The target was Immunity protein 53 from Bacillota.

Target sequence: MKKAIIYWFSEAEGGRKAPPKGTEYYPTTEILDDGNIWSLAIKFDRTNPTQNKMIDNCEVCFLFDNAPQHLLSSNTELIICEGPHKVGKMIIK

Starting nanobody, numbered sequentially along the chain: QLQLVESGGGLVQAGGSMRLSCAASRNVYNYLVGWHRQAPGKQRELVAKILYGSTQEADSVKGRFTISRDNTKNTVYLQMNSLKVEDTAVYYCAAIKGAGSDRYWGQGTQVTVSS

Structure prediction before any mutation:
Amino acid sequence: MKKAIIYWFSEAEGGRKAPPKGTEYYPTTEILDDGNIWSLAIKFDRTNPTQNKMIDNCEVCFLFDNAPQHLLSSNTELIICEGPHKVGKMIIK
Amino acid sequence: QLQLVESGGGLVQAGGSMRLSCAASRNVYNYLVGWHRQAPGKQRELVAKILYGSTQEADSVKGRFTISRDNTKNTVYLQMNSLKVEDTAVYYCAAIKGAGSDRYWGQGTQVTVSS
């Protein structure tokens, strides 16, 4: 898995009311240039206090092995979604 | 609040086939649903998963097991072919909503493969 930082969009921007509570999180990418949406598997580091605007040291991979692995290269930015809602920006470390 | 009930387990000879069913109490299209198994003395392992239109089976069962879903019946299946004695385990269905809720487990169904 790769390390990542997530910056949450505010509720006014269409994002979540609060960050996810659990340690596992399965959002998607937005629709990519190839017309596909890919599921992500994200594990949160819960050793630090909860932050409302960002969470650091997330572990991330694509949920399915046939996904475009190069999109998780260092310094790549991805918009993460829950259905039609854009909820944050993820930056691969 | 989500209930999962596995069925279809039992005794089967090696080389045989069996289909497990995981009946959900509601539509699970937007849940990550997985089949897990636990053999005696071993840790529980994921053998197949489905979310939306995508599926994947673990390498240890790839080519022999296939996960599928019938949304009209709120049911996820595991088709198991070319069964081996080492496939003997309790098989569990689990589900988690993509937005990070609790994971739900079924009670399990025993699969016993005899030589």

All structures and binding outcomes here were predicted by computation, and none was measured.

## Trial 1: Ser54Glu + Ala99Gly + Arg103Thr

Ser54Glu + Ala99Gly + Arg103Thr sent predicted binding sharply downward from the starting nanobody, the first parent sequence. In CDR2, Ser54 had rested against target Phe64. In CDR3, Ala99 had made only glancing contacts, while Arg103 had formed a salt bridge to target Glu24 and a hydrogen bond to target Tyr26. Threonine cannot supply that charge, but the variant could not be placed reliably, so the cause remained uncertain.

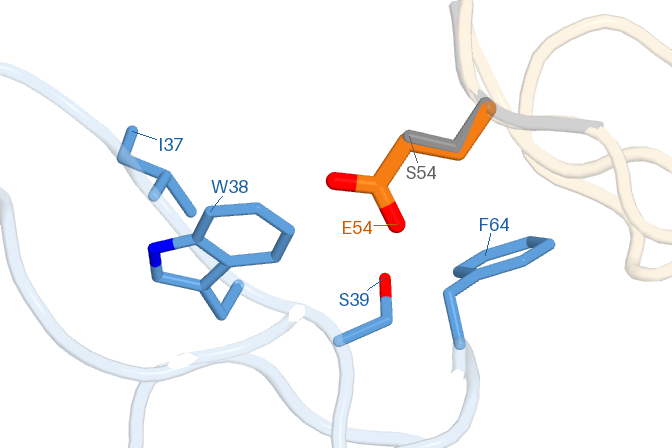
Ser54Glu overlaid on the parent pose near target Ile37, Trp38, Ser39 and Phe64, with the old side chain gray, the new one orange and target residues blue. Dashes in these pictures mark polar contacts in a single prediction; some don't hold up in repeat predictions, and the text doesn't count them.

## Trial 2: Leu51Asp

After Leu51Asp, predicted affinity was greatly reduced, and no dependable complex emerged. This CDR2 leucine had packed against target Leu63 and Phe64. A carboxylate would probably have to shed water there without finding a polar partner.

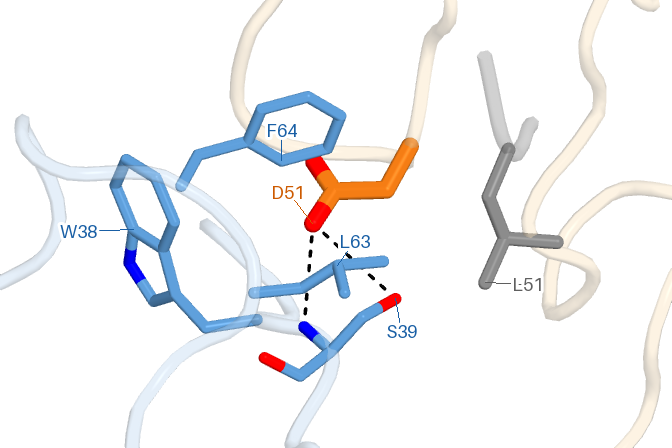
Leu51Asp beside target Trp38, Ser39, Leu63 and Phe64.

## Trial 3: Ser54Pro + Ile96Leu

Computationally, the binder carrying Ser54Pro + Ile96Leu bound far less favorably than the parent sequence, with no settled orientation. Ser54 had contacted target Phe64, and Ile96 in CDR3 had leaned on target Tyr26. Proline restricts the backbone and leucine moves a side-chain branch, so either could have spoiled the fit.

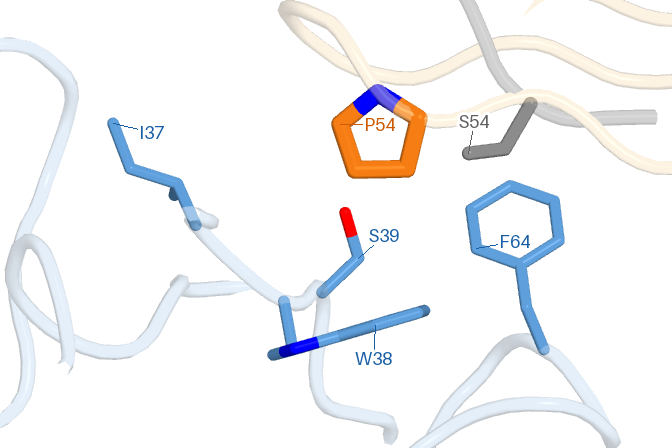
Ser54Pro near target Ile37, Trp38, Ser39 and Phe64.

## Trial 4: Leu51Asn

Leu51Asn was modeled next, and it appeared to impair binding severely, leaving the complex poorly defined. Asparagine is neutral, so charge alone seemed unlikely to explain the aspartate result. Together, the two swaps suggested that target Leu63 and Phe64 needed a hydrophobic partner here.

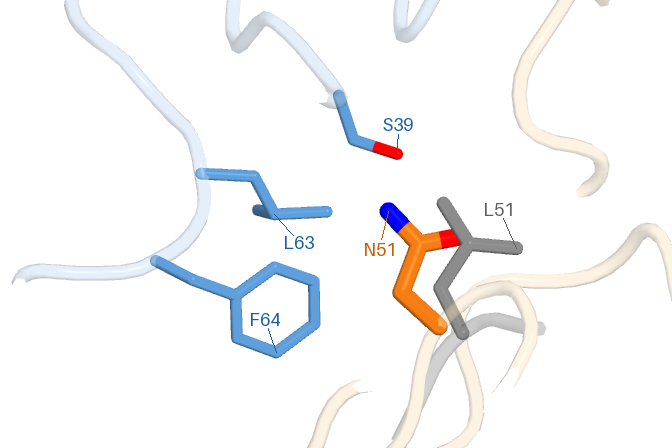
Leu51Asn overlaid on the parent pose, with target Ser39, Leu63 and Phe64.

## Trial 5: Gln56Tyr + Gly98Lys + Arg103Glu

With Gln56Tyr + Gly98Lys + Arg103Glu, computed binding fell steeply and no credible pose remained. Gln56 in CDR2 had hydrogen bonded to both the backbone and side chain of target Asp65, and Gly98 in CDR3 had paired backbone to backbone with target Tyr26. Losing the glutamine amide could have hurt, as could turning the partner of target Glu24 into another acid.

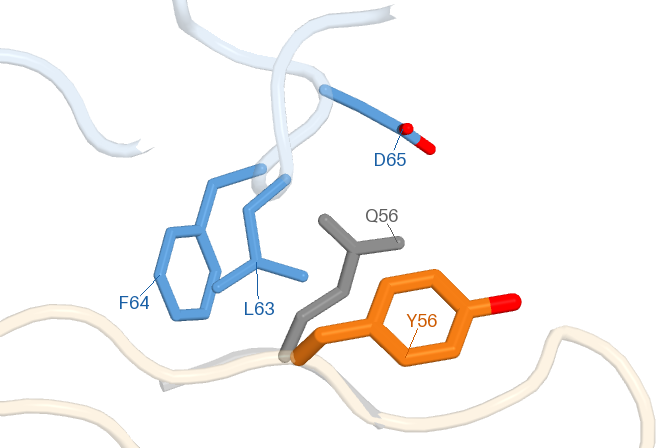
Gln56Tyr overlaid on the parent pose, with target Leu63, Phe64 and Asp65.

## Trial 6: Ser54Glu + Glu57Tyr + Ala99Gly

Expected affinity after Ser54Glu + Glu57Tyr + Ala99Gly was much lower, and the binder's placement was uncertain. Glu57 in CDR2 had made no consistent target contact. The other swaps repeated those of trial 1, this time with Arg103 intact, which cast suspicion on them without isolating either.

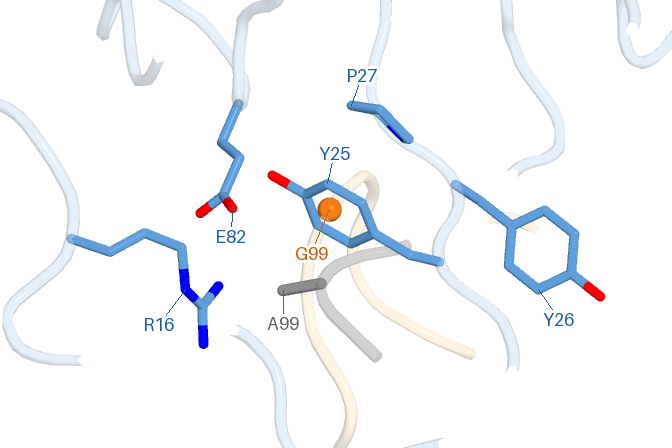
Ala99Gly near target Arg16, Tyr25, Tyr26, Pro27 and Glu82.

## Trial 7: Thr55Val

The Thr55Val binder was computed to bind far worse than the parent sequence, without a reliable pose. Thr55 in CDR2 had only grazed target Phe64, so the contacts did not explain this. Valine has nearly the same shape but lacks the hydroxyl, which may have supported the loop's conformation.

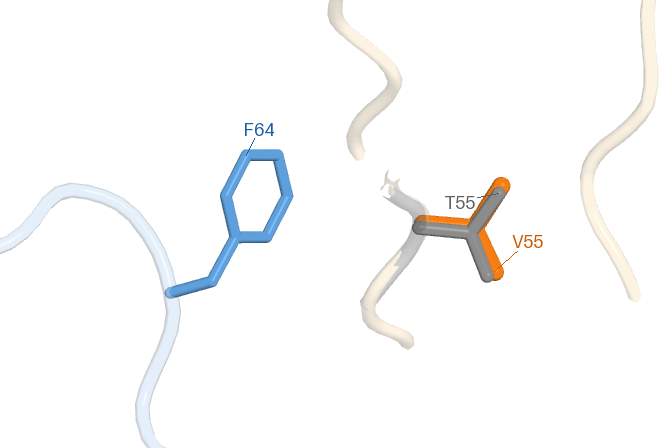
Thr55Val beside target Phe64.

## Trial 8: Tyr52Gln

In the model, Tyr52Gln appeared to weaken binding, though less drastically than the earlier swaps. The CDR2 tyrosine had brushed target Thr28 and Ser39, whereas glutamine held no lasting contact. The ring may have helped fill the edge of the interface.

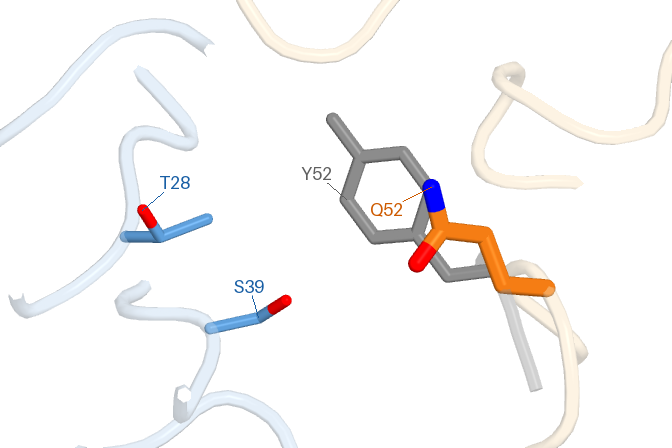
Tyr52Gln near target Thr28 and Ser39.

## Trial 9: Thr55Ser + Ala99Tyr

Thr55Ser + Ala99Tyr moved predicted binding upward, and both swaps entered the parent sequence. Ser55 kept a hydroxyl and the faint contact with target Phe64. Ala99 had merely skimmed target Arg16, Pro20, Tyr25 and Glu82, but Tyr99 packed against target Tyr25, Tyr26, Pro27 and Glu82 and hydrogen bonded to the backbone of target Gly83. A broad ring with a polar tip plausibly suited this underused surface, although neither swap was tested alone.

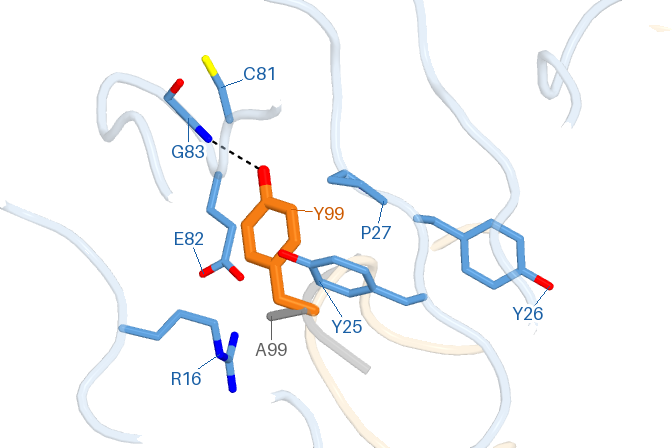
Ala99Tyr among target Arg16, Tyr25, Tyr26, Pro27, Cys81, Glu82 and Gly83.

## Trial 10: Asn30Asp + Gly98Leu + Gly100Glu

Modeled affinity after Asn30Asp + Gly98Leu + Gly100Glu improved, and all three were carried forward. Leu98 kept the backbone hydrogen bond to target Tyr26 and added packing against it that glycine had not offered. Neither Asp30 in CDR1 nor Glu100 in CDR3 held a steady contact, though Gly100 had grazed target Glu24.

Nearby, binder Ser101 gained contact with target Gly22 and a hydrogen bond to the backbone of target Glu24, while Tyr99 lost its packing against target Pro27. The benefit could have come from the leucine, a loop adjustment or both.

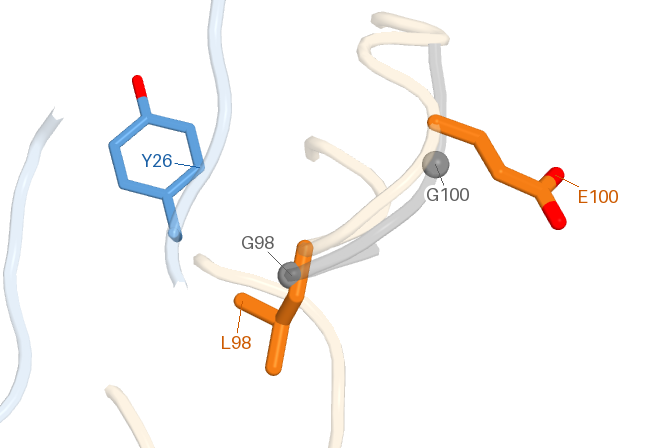
Gly98Leu + Gly100Glu with target Tyr26.

## Trial 11: Ser54Gln + Leu98Tyr + Tyr99Gly

Computationally, Ser54Gln + Leu98Tyr + Tyr99Gly compared very unfavorably with the parent sequence. Gln54 reached target Trp38 as well as Phe64, and Tyr98 took over the former Tyr99 contacts with target Tyr25, Glu82 and Gly83. However, neither position 98 nor 99 still held target Tyr26, and binder Ser101 lost its contacts. Shifting the tyrosine by one residue apparently replaced only part of what the pair had provided.

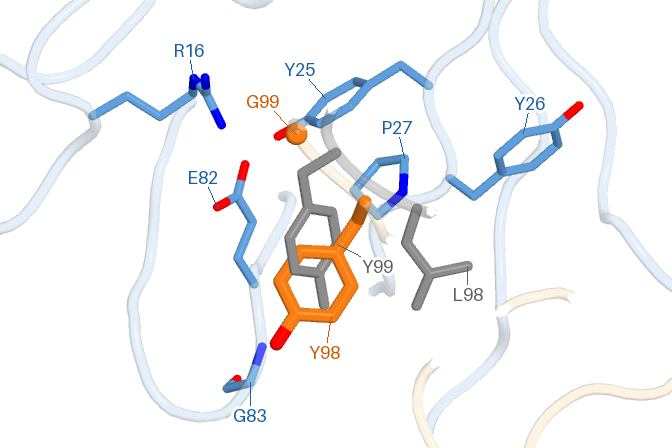
Leu98Tyr + Tyr99Gly near target Arg16, Tyr25, Tyr26, Pro27, Glu82 and Gly83.

## Trial 12: Ser54Glu + Leu98Gln + Tyr99Gly

When modeled, Ser54Glu + Leu98Gln + Tyr99Gly appeared to impair binding greatly. Glu54 stayed against target Phe64, Gln98 met target Pro27 and bonded to the backbones of target Cys81 and Gly83, and the Gly99 backbone bonded to target Arg16. Binder Arg103 gained a hydrogen bond to target Tyr26, while Ser101 lost its bond to target Glu24. The new polar contacts seemingly could not replace the hold of Leu98 and Tyr99 on the target's tyrosines.

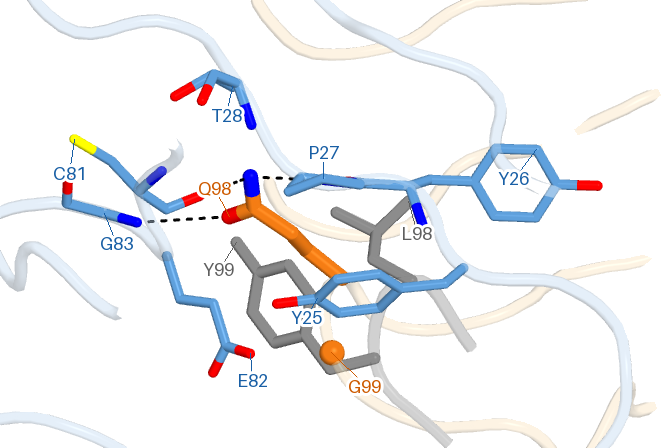
Leu98Gln + Tyr99Gly near target Tyr25, Tyr26, Pro27, Thr28, Cys81, Glu82 and Gly83.

## Trial 13: Ser54Trp

For Ser54Trp alone, the predicted direction was steeply downward. Tryptophan still lay against target Phe64, but CDR3 changed: Leu98 lost both its backbone bond and its packing with target Tyr26, and Tyr99 traded target Tyr25 for Pro27. A hydrogen bond from Arg103 to target Tyr26 did not compensate. The bulky ring may have tilted the binder, disturbing contacts in another loop.

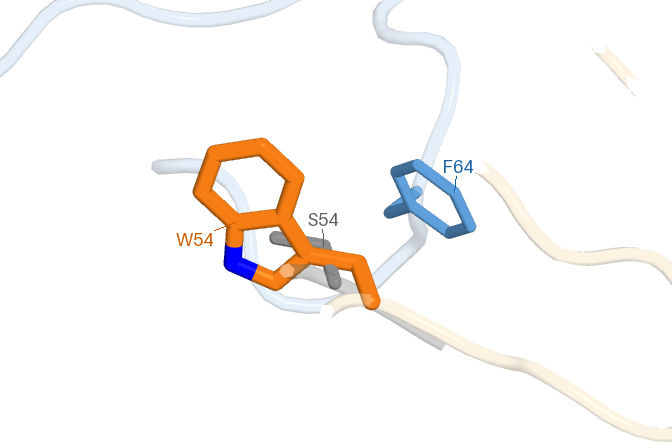
Ser54Trp against target Phe64.

## Trial 14: Ser54Met + Tyr99Gly

Following Ser54Met + Tyr99Gly, computed affinity was heavily reduced and no convincing complex formed. The swaps added bulk beside target Phe64 and removed the ring that had covered target Tyr25, Tyr26 and Glu82. Either could have been responsible.

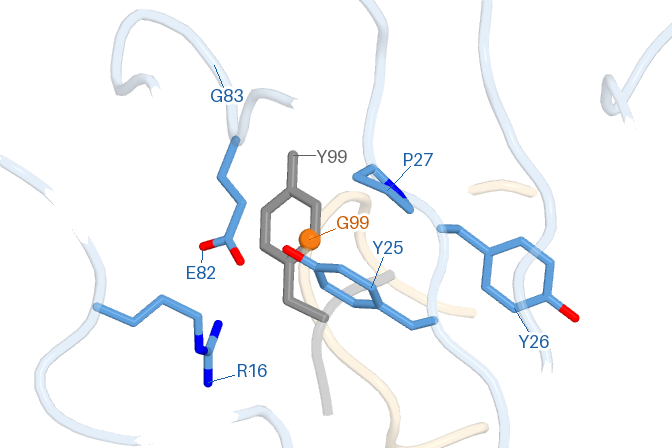
Tyr99Gly with target Arg16, Tyr25, Tyr26, Pro27, Glu82 and Gly83.

## Trial 15: Ile96Leu + Tyr99Asp

The binder carrying Ile96Leu + Tyr99Asp was predicted to bind much more poorly than the parent sequence, with an unresolved pose. Both original residues had packed against target Tyr26. Aspartate would also bring a negative charge near target Glu82, a possible further penalty.

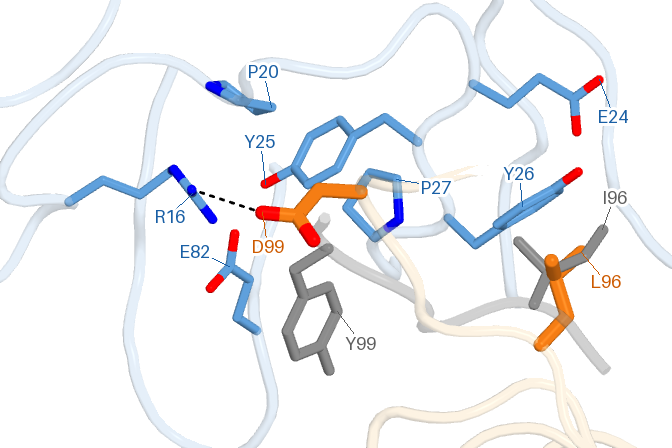
Ile96Leu + Tyr99Asp near target Arg16, Pro20, Glu24, Tyr25, Tyr26, Pro27 and Glu82.

## Trial 16: Lys97Glu

Modeled on its own, Lys97Glu appeared to enhance binding, and it joined the parent sequence. The CDR3 lysine had made no steady contact, and glutamate only brushed target Tyr26. Its neighbors changed more: Glu100 gained a hydrogen bond to the backbone of target Lys21, and Ser101 exchanged its earlier contacts for packing against target Glu24. The charge reversal probably acted indirectly, perhaps by repositioning the loop.

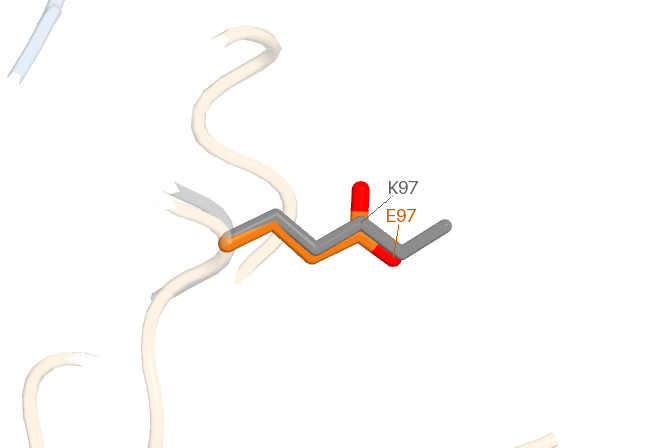
Lys97Glu, with no target residue close enough to be drawn.

## Trial 17: Leu51Asp + Tyr99Val

Leu51Asp + Tyr99Val drove expected binding far downward, leaving no trustworthy pose. Aspartate facing target Leu63 and Phe64 had already been damaging alone. Valine lacked the reach and hydroxyl that let Tyr99 bond to target Gly83, but its share of the loss could not be separated.

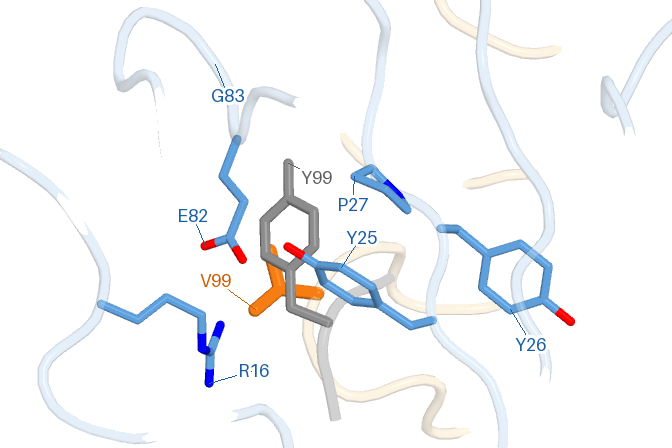
Tyr99Val near target Arg16, Tyr25, Tyr26, Pro27, Glu82 and Gly83.

## Trial 18: Ser55Thr + Glu97Lys + Tyr99Gly

Predicted affinity after Ser55Thr + Glu97Lys + Tyr99Gly was greatly diminished, and the binding geometry was unclear. Two swaps restored starting residues at positions with little direct contact, one undoing the gain of trial 16. The third stripped away the ring beside target Tyr25 and Tyr26, probably compounding the loss.

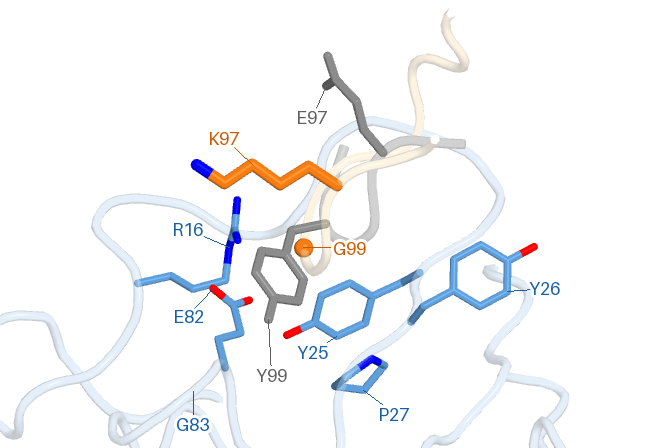
Glu97Lys + Tyr99Gly with target Arg16, Tyr25, Tyr26, Pro27, Glu82 and Gly83.

## Trial 19: Leu51Ser + Leu98Val + Ser101Lys

Computationally, Leu51Ser + Leu98Val + Ser101Lys bound far less well than the parent sequence and could not be positioned with confidence. The swaps shortened the side chains facing target Leu63, Phe64 and Tyr26, and put a long one beside target Glu24. Any attraction between lysine and that glutamate was apparently insufficient, and the result fitted the earlier losses with polar residues at binder position 51.

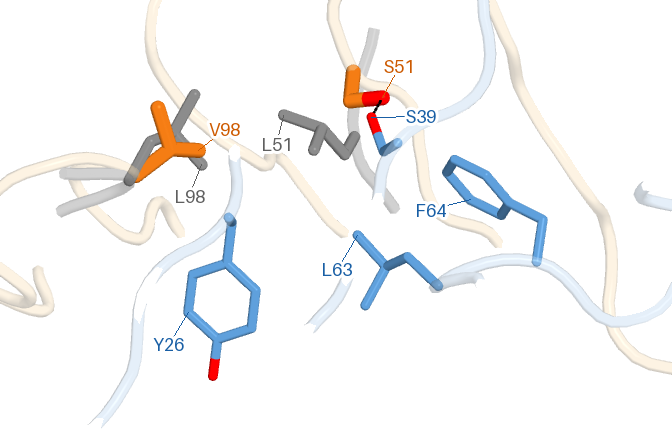
Leu51Ser + Leu98Val near target Tyr26, Ser39, Leu63 and Phe64.

## What the predictions favored

The best design was the parent sequence established in trial 16: QLQLVESGGGLVQAGGSMRLSCAASRNVYDYLVGWHRQAPGKQRELVAKILYGSSQEADSVKGRFTISRDNTKNTVYLQMNSLKVEDTAVYYCAAIELYESDRYWGQGTQVTVSS

It carried Asn30Asp + Thr55Ser + Lys97Glu + Gly98Leu + Ala99Tyr + Gly100Glu and was predicted to bind far better than the start, with a confidently modeled interface.

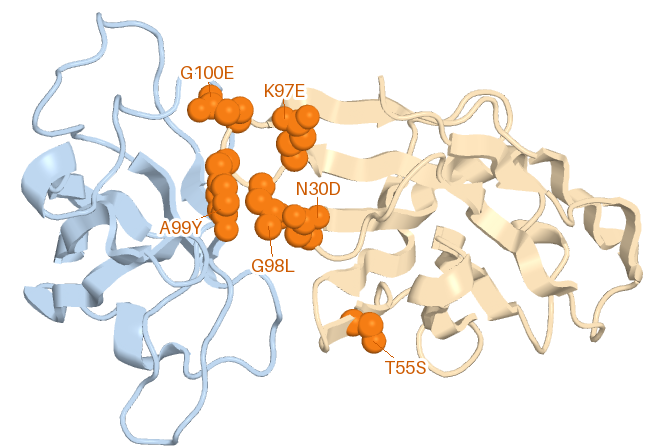
The final complex, with the target pale blue, the binder pale orange and side chains that differ from the start as orange spheres.

The predictions favored a binder that held two target patches. Around target Leu63, Phe64 and Asp65, that meant hydrophobic Leu51 and small Ser54, with Lys49 bonding to the backbone of target Leu63 and Gln56 to target Asp65. Binder Leu32 in CDR1 bridged the patches by touching target Leu63 and Tyr26.

Around target Tyr25 and Tyr26, the favored arrangement used aliphatic Ile96 and Leu98, a backbone hydrogen bond from position 98, and aromatic Tyr99 reaching target Glu82 and Gly83. Complementary charges flanked it in the final model, with Glu100 pairing with target Arg16 and Arg103 with target Glu24. Glutamate was also preferred over lysine at binder position 97.

The clearest things to avoid in the binder were polar residues at 51, tryptophan at 54, valine in place of a hydroxyl-bearing residue at 55 and, less severely, glutamine at 52. Every variant that replaced Gln56, Ile96, Tyr99 or Arg103 also fared far worse in the predictions, though those swaps always came with others.